# A nanobody at the helix and strand edge of uS8c

The starting design is a nanobody that lays its CDR3 loop along a helix and an adjoining strand of its target, small ribosomal subunit protein uS8c.

Target: MVTDNIADMLTRIRNANMVKHEIVEIPGTKMSKAIAEILKEEGFIENFETYTENSNQYLLLSLKYEGQSRERIINKIERVSKPGLRVYANSKTLPLVLNGLGIAIISTSKGVMTNRKAKSLGIGGEVLCYIW

Starting nanobody: QVQLVESGGGSAQPGGSLRLSCAVSGSILILDRMGWFRQAPGKQRELVARIYASDGSTNYADSVKGRFTISRDNGWNTVYLQSNSLKPEDSAVYYCNVVEWYPEYGFNAFYWGQGTQVTVSS

A model of the two together, with the target as the first chain:
Amino acid sequence: MVTDNIADMLTRIRNANMVKHEIVEIPGTKMSKAIAEILKEEGFIENFETYTENSNQYLLLSLKYEGQSRERIINKIERVSKPGLRVYANSKTLPLVLNGLGIAIISTSKGVMTNRKAKSLGIGGEVLCYIW
Amino acid sequence: QVQLVESGGGSAQPGGSLRLSCAVSGSILILDRMGWFRQAPGKQRELVARIYASDGSTNYADSVKGRFTISRDNGWNTVYLQSNSLKPEDSAVYYCNVVEWYPEYGFNAFYWGQGTQVTVSS
């Protein structure tokens, strides 16, 4: 049984990215869809789509690579807040990832968003992960 | 590395039949399952039929149960979709799908073909 679905999603992406695979399957939840949407909007993945099989929803993430050498667009993915050790930030303490070249994904009262969007709205939340 | 080539699409009358084929080539580490998806204009791609390598079990979308049959050759080099009693709402691009399991890395890799058009006249 998976106890941290966000960690599971990030691990699947990290491992598929490590071997430069093109499409990885992720169990579909409100949270995994929200994270996938941010990854697409921020340019870390090419696209994602959903499908249903046996009454379960899944995401198919199209991973992104650049150039003829197929260099990884995603360099690192770090799970930050975990069950048993949650990490929060207010709008003034939101992290800056790689001097702004990366992102933090924040779970806020107004939804899941990047650290930049959370800061622009003046709100904080739970720091789910860093991506750079 | 894994390449999927669909064939057998085309036009049909309502009530007609088409047999879709998908040739699978390249190296597959562990075949988990094969299937057929379809996408009508302006809609999301949906699973139509699935066959699992572990036990040969199958699964179908409710909209095609009793009309469509998924099958494969003994070597899992070709997967088929026998599409009977076709309806205009079955018109779509049909995509062959292969899913590969990477046990050391704990993820499923998805592969799509280029698709083959099925058109059922109204």
């Amino acid at each position: 049984m998976v106890t941290d679905n966000i960690a599971d999603m990030l691990t699947r992406i990290r491992n598929a990215n490590m071997v430069k695979h093109e499409i990885v399957e992720i169990p579909g939840t409100k949270m995994s869809k929200a994270i996938a949407e941010i990854l697409k909007e921020e340019g870390f993945i090419e696209n994602f789509e959903t499908y249903t099989e046996n009454s379960n929803q899944y995401l198919l993430l199209s991973l992104k690579y650049e150039g003829q050498s197929r260099e990884r667009i995603i360099n690192k993915i770090e799970r930050v807040s975990k069950p048993g050790l949650r990490v929060y930030a207010n709008s003034k303490t939101l992290p800056l990832v790689l001097n702004g070249l990366g992102i933090a994904i924040i779970s806020t009262s107004k939804g899941v968003m990047t650290n930049r969007k959370a800061k622009s709205l003046g709100i904080g939340g739970e720091v789910l992960c860093y991506i750079w | 590395q894994v390449q999927l080539v669909e064939s057998g699409g085309g036009s049909a009358q309502p009530g007609g039949s088409l047999r879709l084929s998908c040739a699978v080539s390249g190296s597959i580490l562990i075949l988990d399952r094969m299937g057929w998806f379809r996408q009508a204009p302006g809609k999301q791609r949906e699973l139509v039929a699935r066959i699992y390598a572990s036990d040969g079990s199958t699964n179908y979308a409710d909209s095609v149960k009793g009309r469509f049959t998924i099958s494969r050759d003994n070597g899992w080099n070709t997967v088929y979709l026998q599409s009977n009693s076709l309806k205009p709402e079955d018109s779509a691009v049909y995509y062959c799908n292969v899913v590969e399991w990477y046990p050391e890395y704990g993820f499923n890799a998805f592969y799509w073909g280029q698709g083959t058009q099925v058109t059922v006249s109204s």

All structures and binding outcomes here come from computation, not experiment. Numbering runs sequentially along each chain, without an antibody scheme.

In CDR3, F107 nestles among target R12, N15, A16, V19, H21 and V24, while N108 and F110 pair backbones with target E25 and I23. Nearby, the nanobody's R33, R45 and R50 form salt bridges to an acidic patch made of target E25, E49 and E53. Each mutant is compared with the parent sequence, the best design up to that point.

## CDR3 and the acidic patch

G to P at position 106 is predicted to impair binding severely. The glycine only grazes target R12, yet the mutant cannot be placed reliably. Proline restricts the backbone, which may not suit the loop in this sequence.

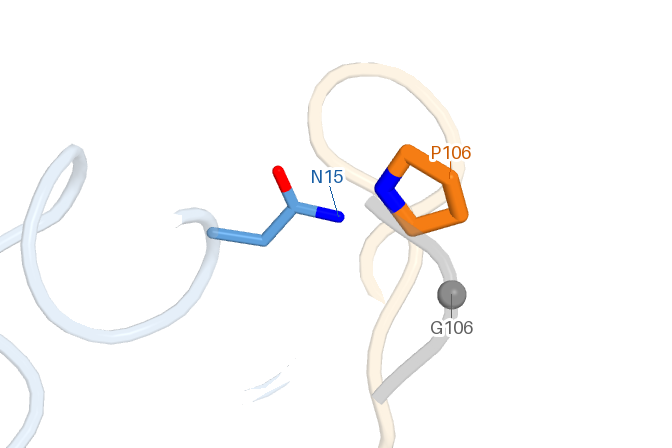
G to P at position 106 near target N15, with the old residue gray, the new one orange and the target blue. Only one of the repeated predictions is pictured each time, with dashes for its possible hydrogen bonds; some don't hold up in repeat predictions, and the text doesn't count them.

With R to K at position 33, in CDR1, the ranking is essentially unchanged and the parent sequence stays. Arginine forms salt bridges with target E25 and E53 and a hydrogen bond to Y51. Lysine keeps only the E53 bridge, so the positive charge may matter more than the exact contacts.

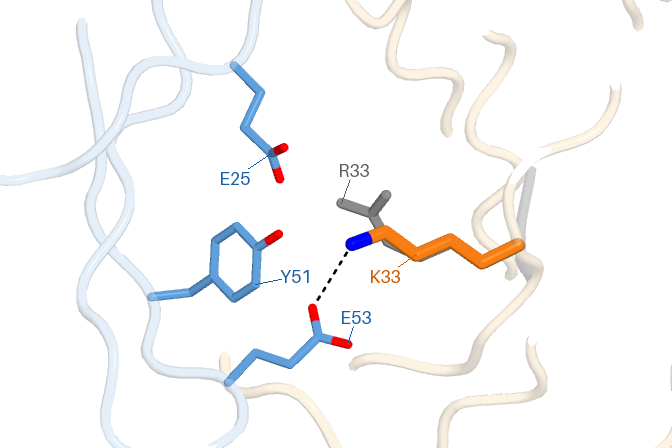
R to K at position 33, with target E25, Y51 and E53.

The mutant with Y to S at position 111 ranks far lower. Tyrosine rests against target H21 and hydrogen-bonds to it. Serine is probably too short to do the same, and no dependable binding mode emerges.

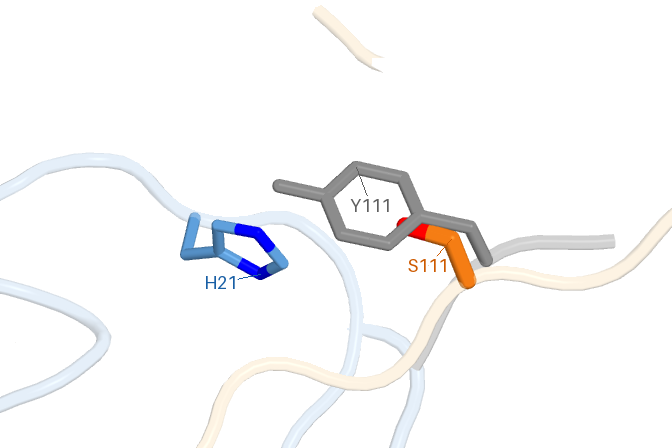
Y to S at position 111, beside target H21.

Together, R to N at position 50 and Y to M at position 105 are predicted to improve binding, giving a new parent sequence. In CDR2, N50 replaces a salt bridge to target E53 with a hydrogen bond. M105, like the tyrosine, lies against target N15 and V19 and bonds to N15 through its backbone.

Elsewhere, the nanobody's N59 gains a hydrogen bond to E53 and Y102 gains one to H21. R33 loses its E53 bridge, and the bonds from Y52 to target N54 and from Y111 to H21 disappear. Neither substitution can be credited alone.

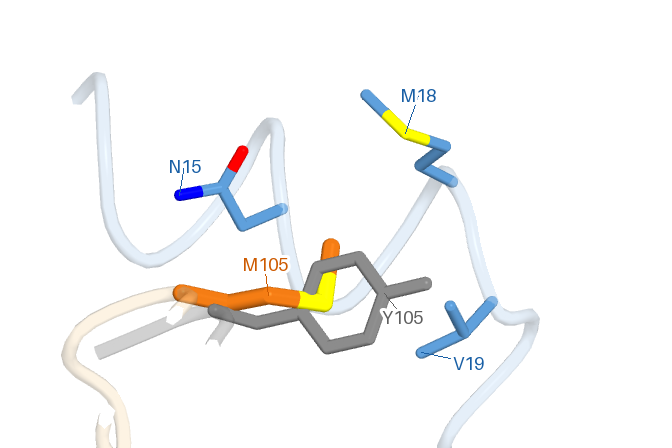
Y to M at position 105, with target N15, M18 and V19.

## The strand edge around target I23 and E25

F to Y at position 110 sharply diminishes predicted binding. The phenylalanine sits against target I23, E25, Y51 and L60, and the mutant has no convincing placement. The added hydroxyl may be crowded or lack a partner in this largely nonpolar spot.

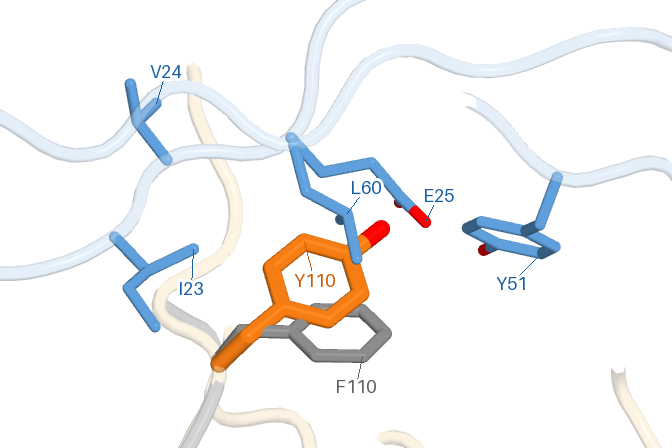
F to Y at position 110, overlaid on the parent's pose, with target I23, V24, E25, Y51 and L60.

N to Q at position 108 also ranks far below the parent sequence. Besides pairing backbones with target E25, the asparagine now makes a further hydrogen bond to it. Glutamine has the same amide on a longer arm, which perhaps overshoots.

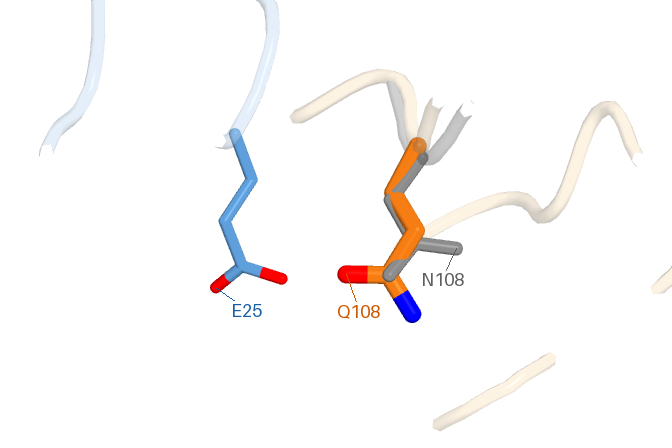
N to Q at position 108, overlaid on the parent's pose beside target E25.

R to M at position 33 is predicted to impair binding greatly. Methionine is long but uncharged, and cannot replace the salt bridge to target E25 or the hydrogen bond to Y51. Given the earlier tolerance for lysine, the missing charge is the likely cause.

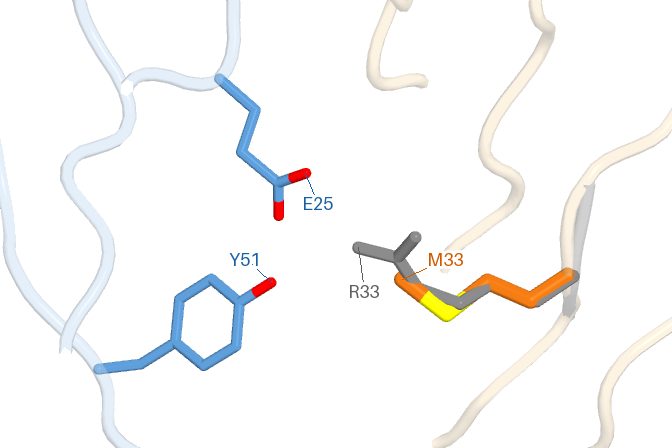
R to M at position 33, overlaid on the parent's pose, with target E25 and Y51.

## The helix and target H21

Combining G to W at position 106 with F to Q at position 107 sends the ranking far down. A bulky ring replaces a glycine that hardly meets the target, and a polar amide replaces the phenyl ring lodged between helix and strand. Either could explain why the complex becomes uncertain.

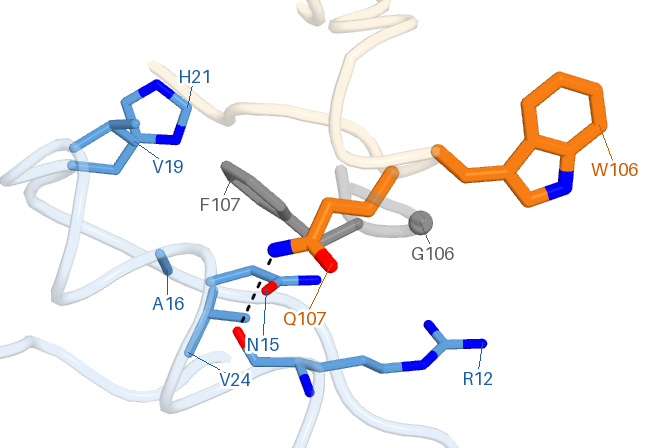
G to W at position 106 and F to Q at position 107, with target R12, N15, A16, V19, H21 and V24.

Y to K at position 102, paired with A to I at position 109, is predicted to diminish binding severely. Both original residues touch target H21, and the tyrosine also hydrogen-bonds to it. Losing that ring could hurt, as could crowding the histidine with isoleucine.

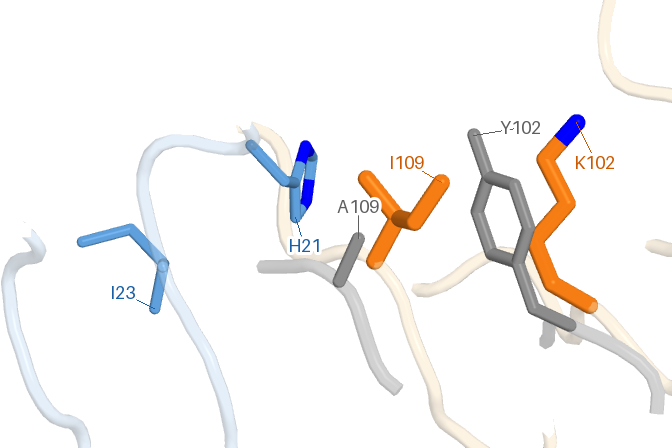
Y to K at position 102 and A to I at position 109, with target H21 and I23.

## The glutamates and the neighboring strand

N to K at position 50 ranks much lower. It removes the asparagine that hydrogen-bonds to target E53, and no reliable pose is found. Lysine would seem to suit a glutamate, and the starting design has arginine here, so the contacts leave this result unexplained.

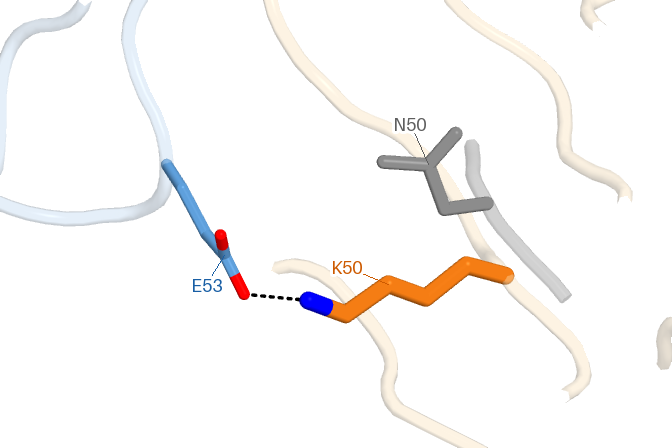
N to K at position 50, beside target E53.

A steep drop in predicted binding follows R to E at position 33 with A to I at position 109. Glutamate would face the like charge of target E25, so repulsion is plausible. The isoleucine near H21 may contribute too, but it is never tested alone.

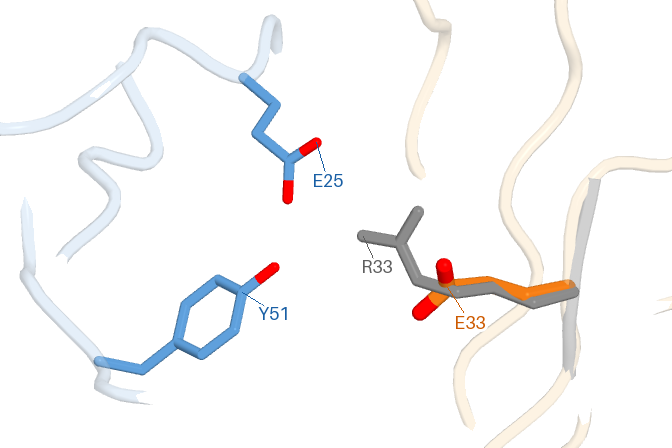
R to E at position 33, overlaid on the parent's pose, with target E25 and Y51.

N to V at position 50 plus Y to K at position 52 is predicted to impair binding. Both original side chains hydrogen-bond to target E53. Valine merely brushes it and lysine makes no lasting contact with the target, suggesting that a nearby positive charge does not make up for well-placed bonds.

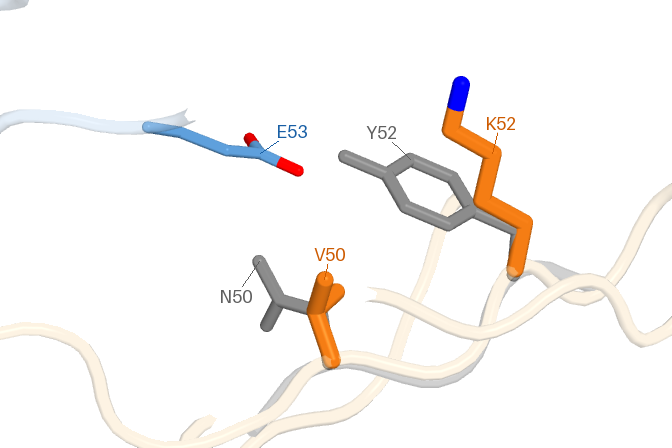
N to V at position 50 and Y to K at position 52, beside target E53.

The mutant carrying N to Q at position 108 and Y to I at position 111 ranks far lower. Y111 has little contact with target H21 in this parent sequence. The glutamine, facing target E25, causes a large drop on its own, so little can be learned about the isoleucine.

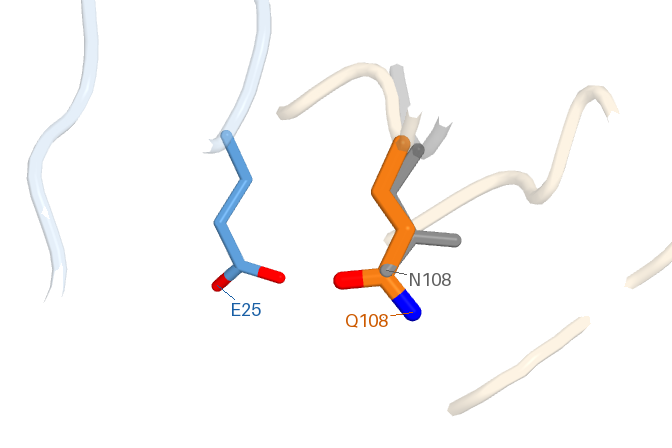
N to Q at position 108, overlaid on the parent's pose beside target E25.

F to P at position 110 is predicted to impair binding drastically. Proline lacks both the aromatic ring that covers target I23 and L60 and the backbone NH used in strand pairing. It probably disrupts packing and backbone bonding together.

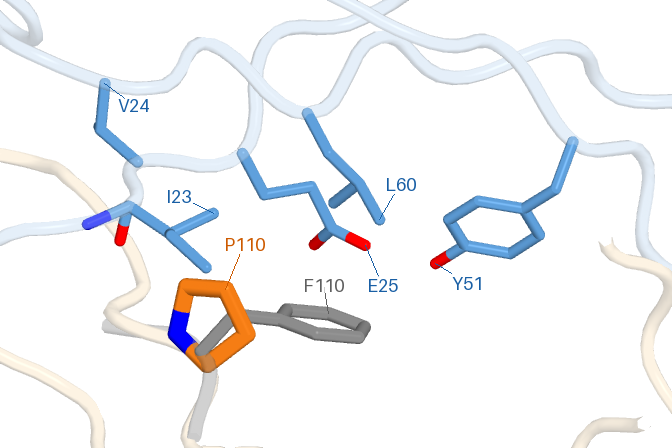
F to P at position 110, overlaid on the parent's pose, with target I23, V24, E25, Y51 and L60.

## The CDR3 turn and the polar contacts beyond it

G to P at position 106, tried on the current parent sequence, is predicted to boost binding and is carried forward. Where glycine only skims target R12, proline makes a backbone hydrogen bond to N15. M105 gives up its own bond to N15 and gains contact with target M18. F110 adds a backbone bond to H21, while Y102 leaves that residue.

The same substitution ranks far lower in the starting design, which differs only at positions 50 and 105. Perhaps the neighboring methionine lets the loop adopt a shape that proline can stabilize.

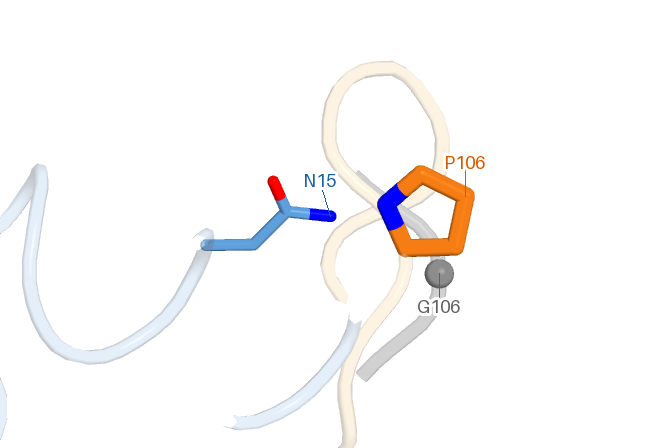
G to P at position 106, beside target N15.

Y to N at position 52 ranks far beneath the new parent sequence. Tyrosine both leans on target E53 and hydrogen-bonds to it. Asparagine is polar too, but probably lacks the reach and surface to do both.

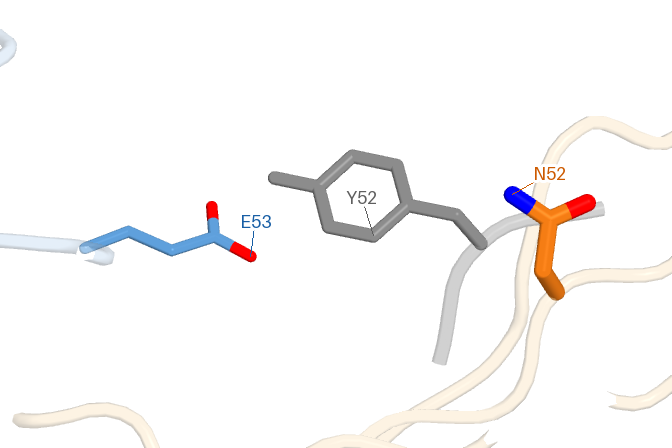
Y to N at position 52, beside target E53.

Predicted binding falls steeply with N to S at position 50 and F to W at position 107. Serine may fall short of target E53, and tryptophan may overfill the phenylalanine's site against the helix. Their effects cannot be separated.

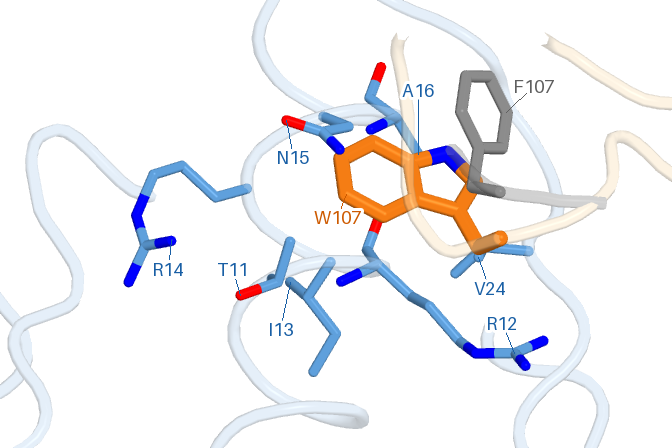
F to W at position 107, overlaid on the parent's pose, with target T11, R12, I13, R14, N15, A16 and V24.

R to T at position 33 with F to L at position 107 ranks much lower as well. Threonine removes the charge facing target E25, and leucine offers less flat surface to A16, V19 and V24. Either loss might be what leaves the pose uncertain.

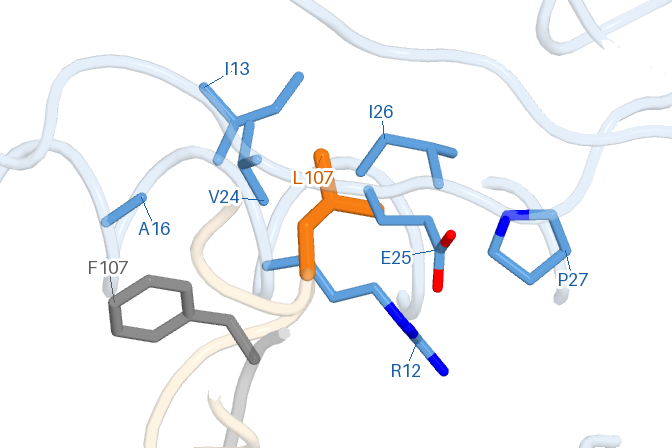
F to L at position 107, overlaid on the parent's pose, with target R12, I13, A16, V24, E25, I26 and P27.

## What uS8c asks of a binder

The best design carries N50, M105 and P106. It ranks far above the start, and its interface is modelled with confidence.

Final nanobody: QVQLVESGGGSAQPGGSLRLSCAVSGSILILDRMGWFRQAPGKQRELVANIYASDGSTNYADSVKGRFTISRDNGWNTVYLQSNSLKPEDSAVYYCNVVEWYPEMPFNAFYWGQGTQVTVSS

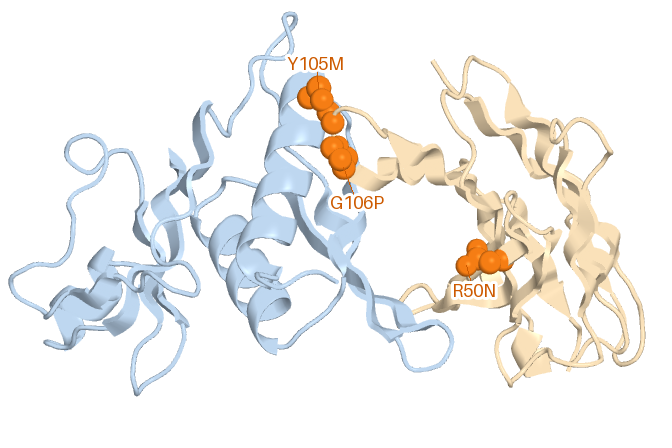
The final complex, with the target pale blue, the nanobody pale orange and side chains that differ from the start as orange spheres.

The predictions favor a CDR3 that pairs with the target's strand through N108 and F110, with phenylalanine at 107 against the helix and at 110 against target I23 and L60. The evidence at 107 is less direct, since it only changes alongside other positions. Proline at 106 is favored with N50 and M105 present, but not in the starting sequence.

At the acidic patch, the predictions favor a positive side chain at 33, with hydrogen bonds to target E53 from N50, Y52 and N59. Framework residues F37, R45, L47 and W112 complete the modelled interface but are untested.

The substitutions to avoid, as predicted, are tyrosine or proline at 110, glutamine at 108, serine at 111, asparagine at 52 and loss of the charge at 33. Lysine at 50 is also disfavored, despite the glutamate it would face.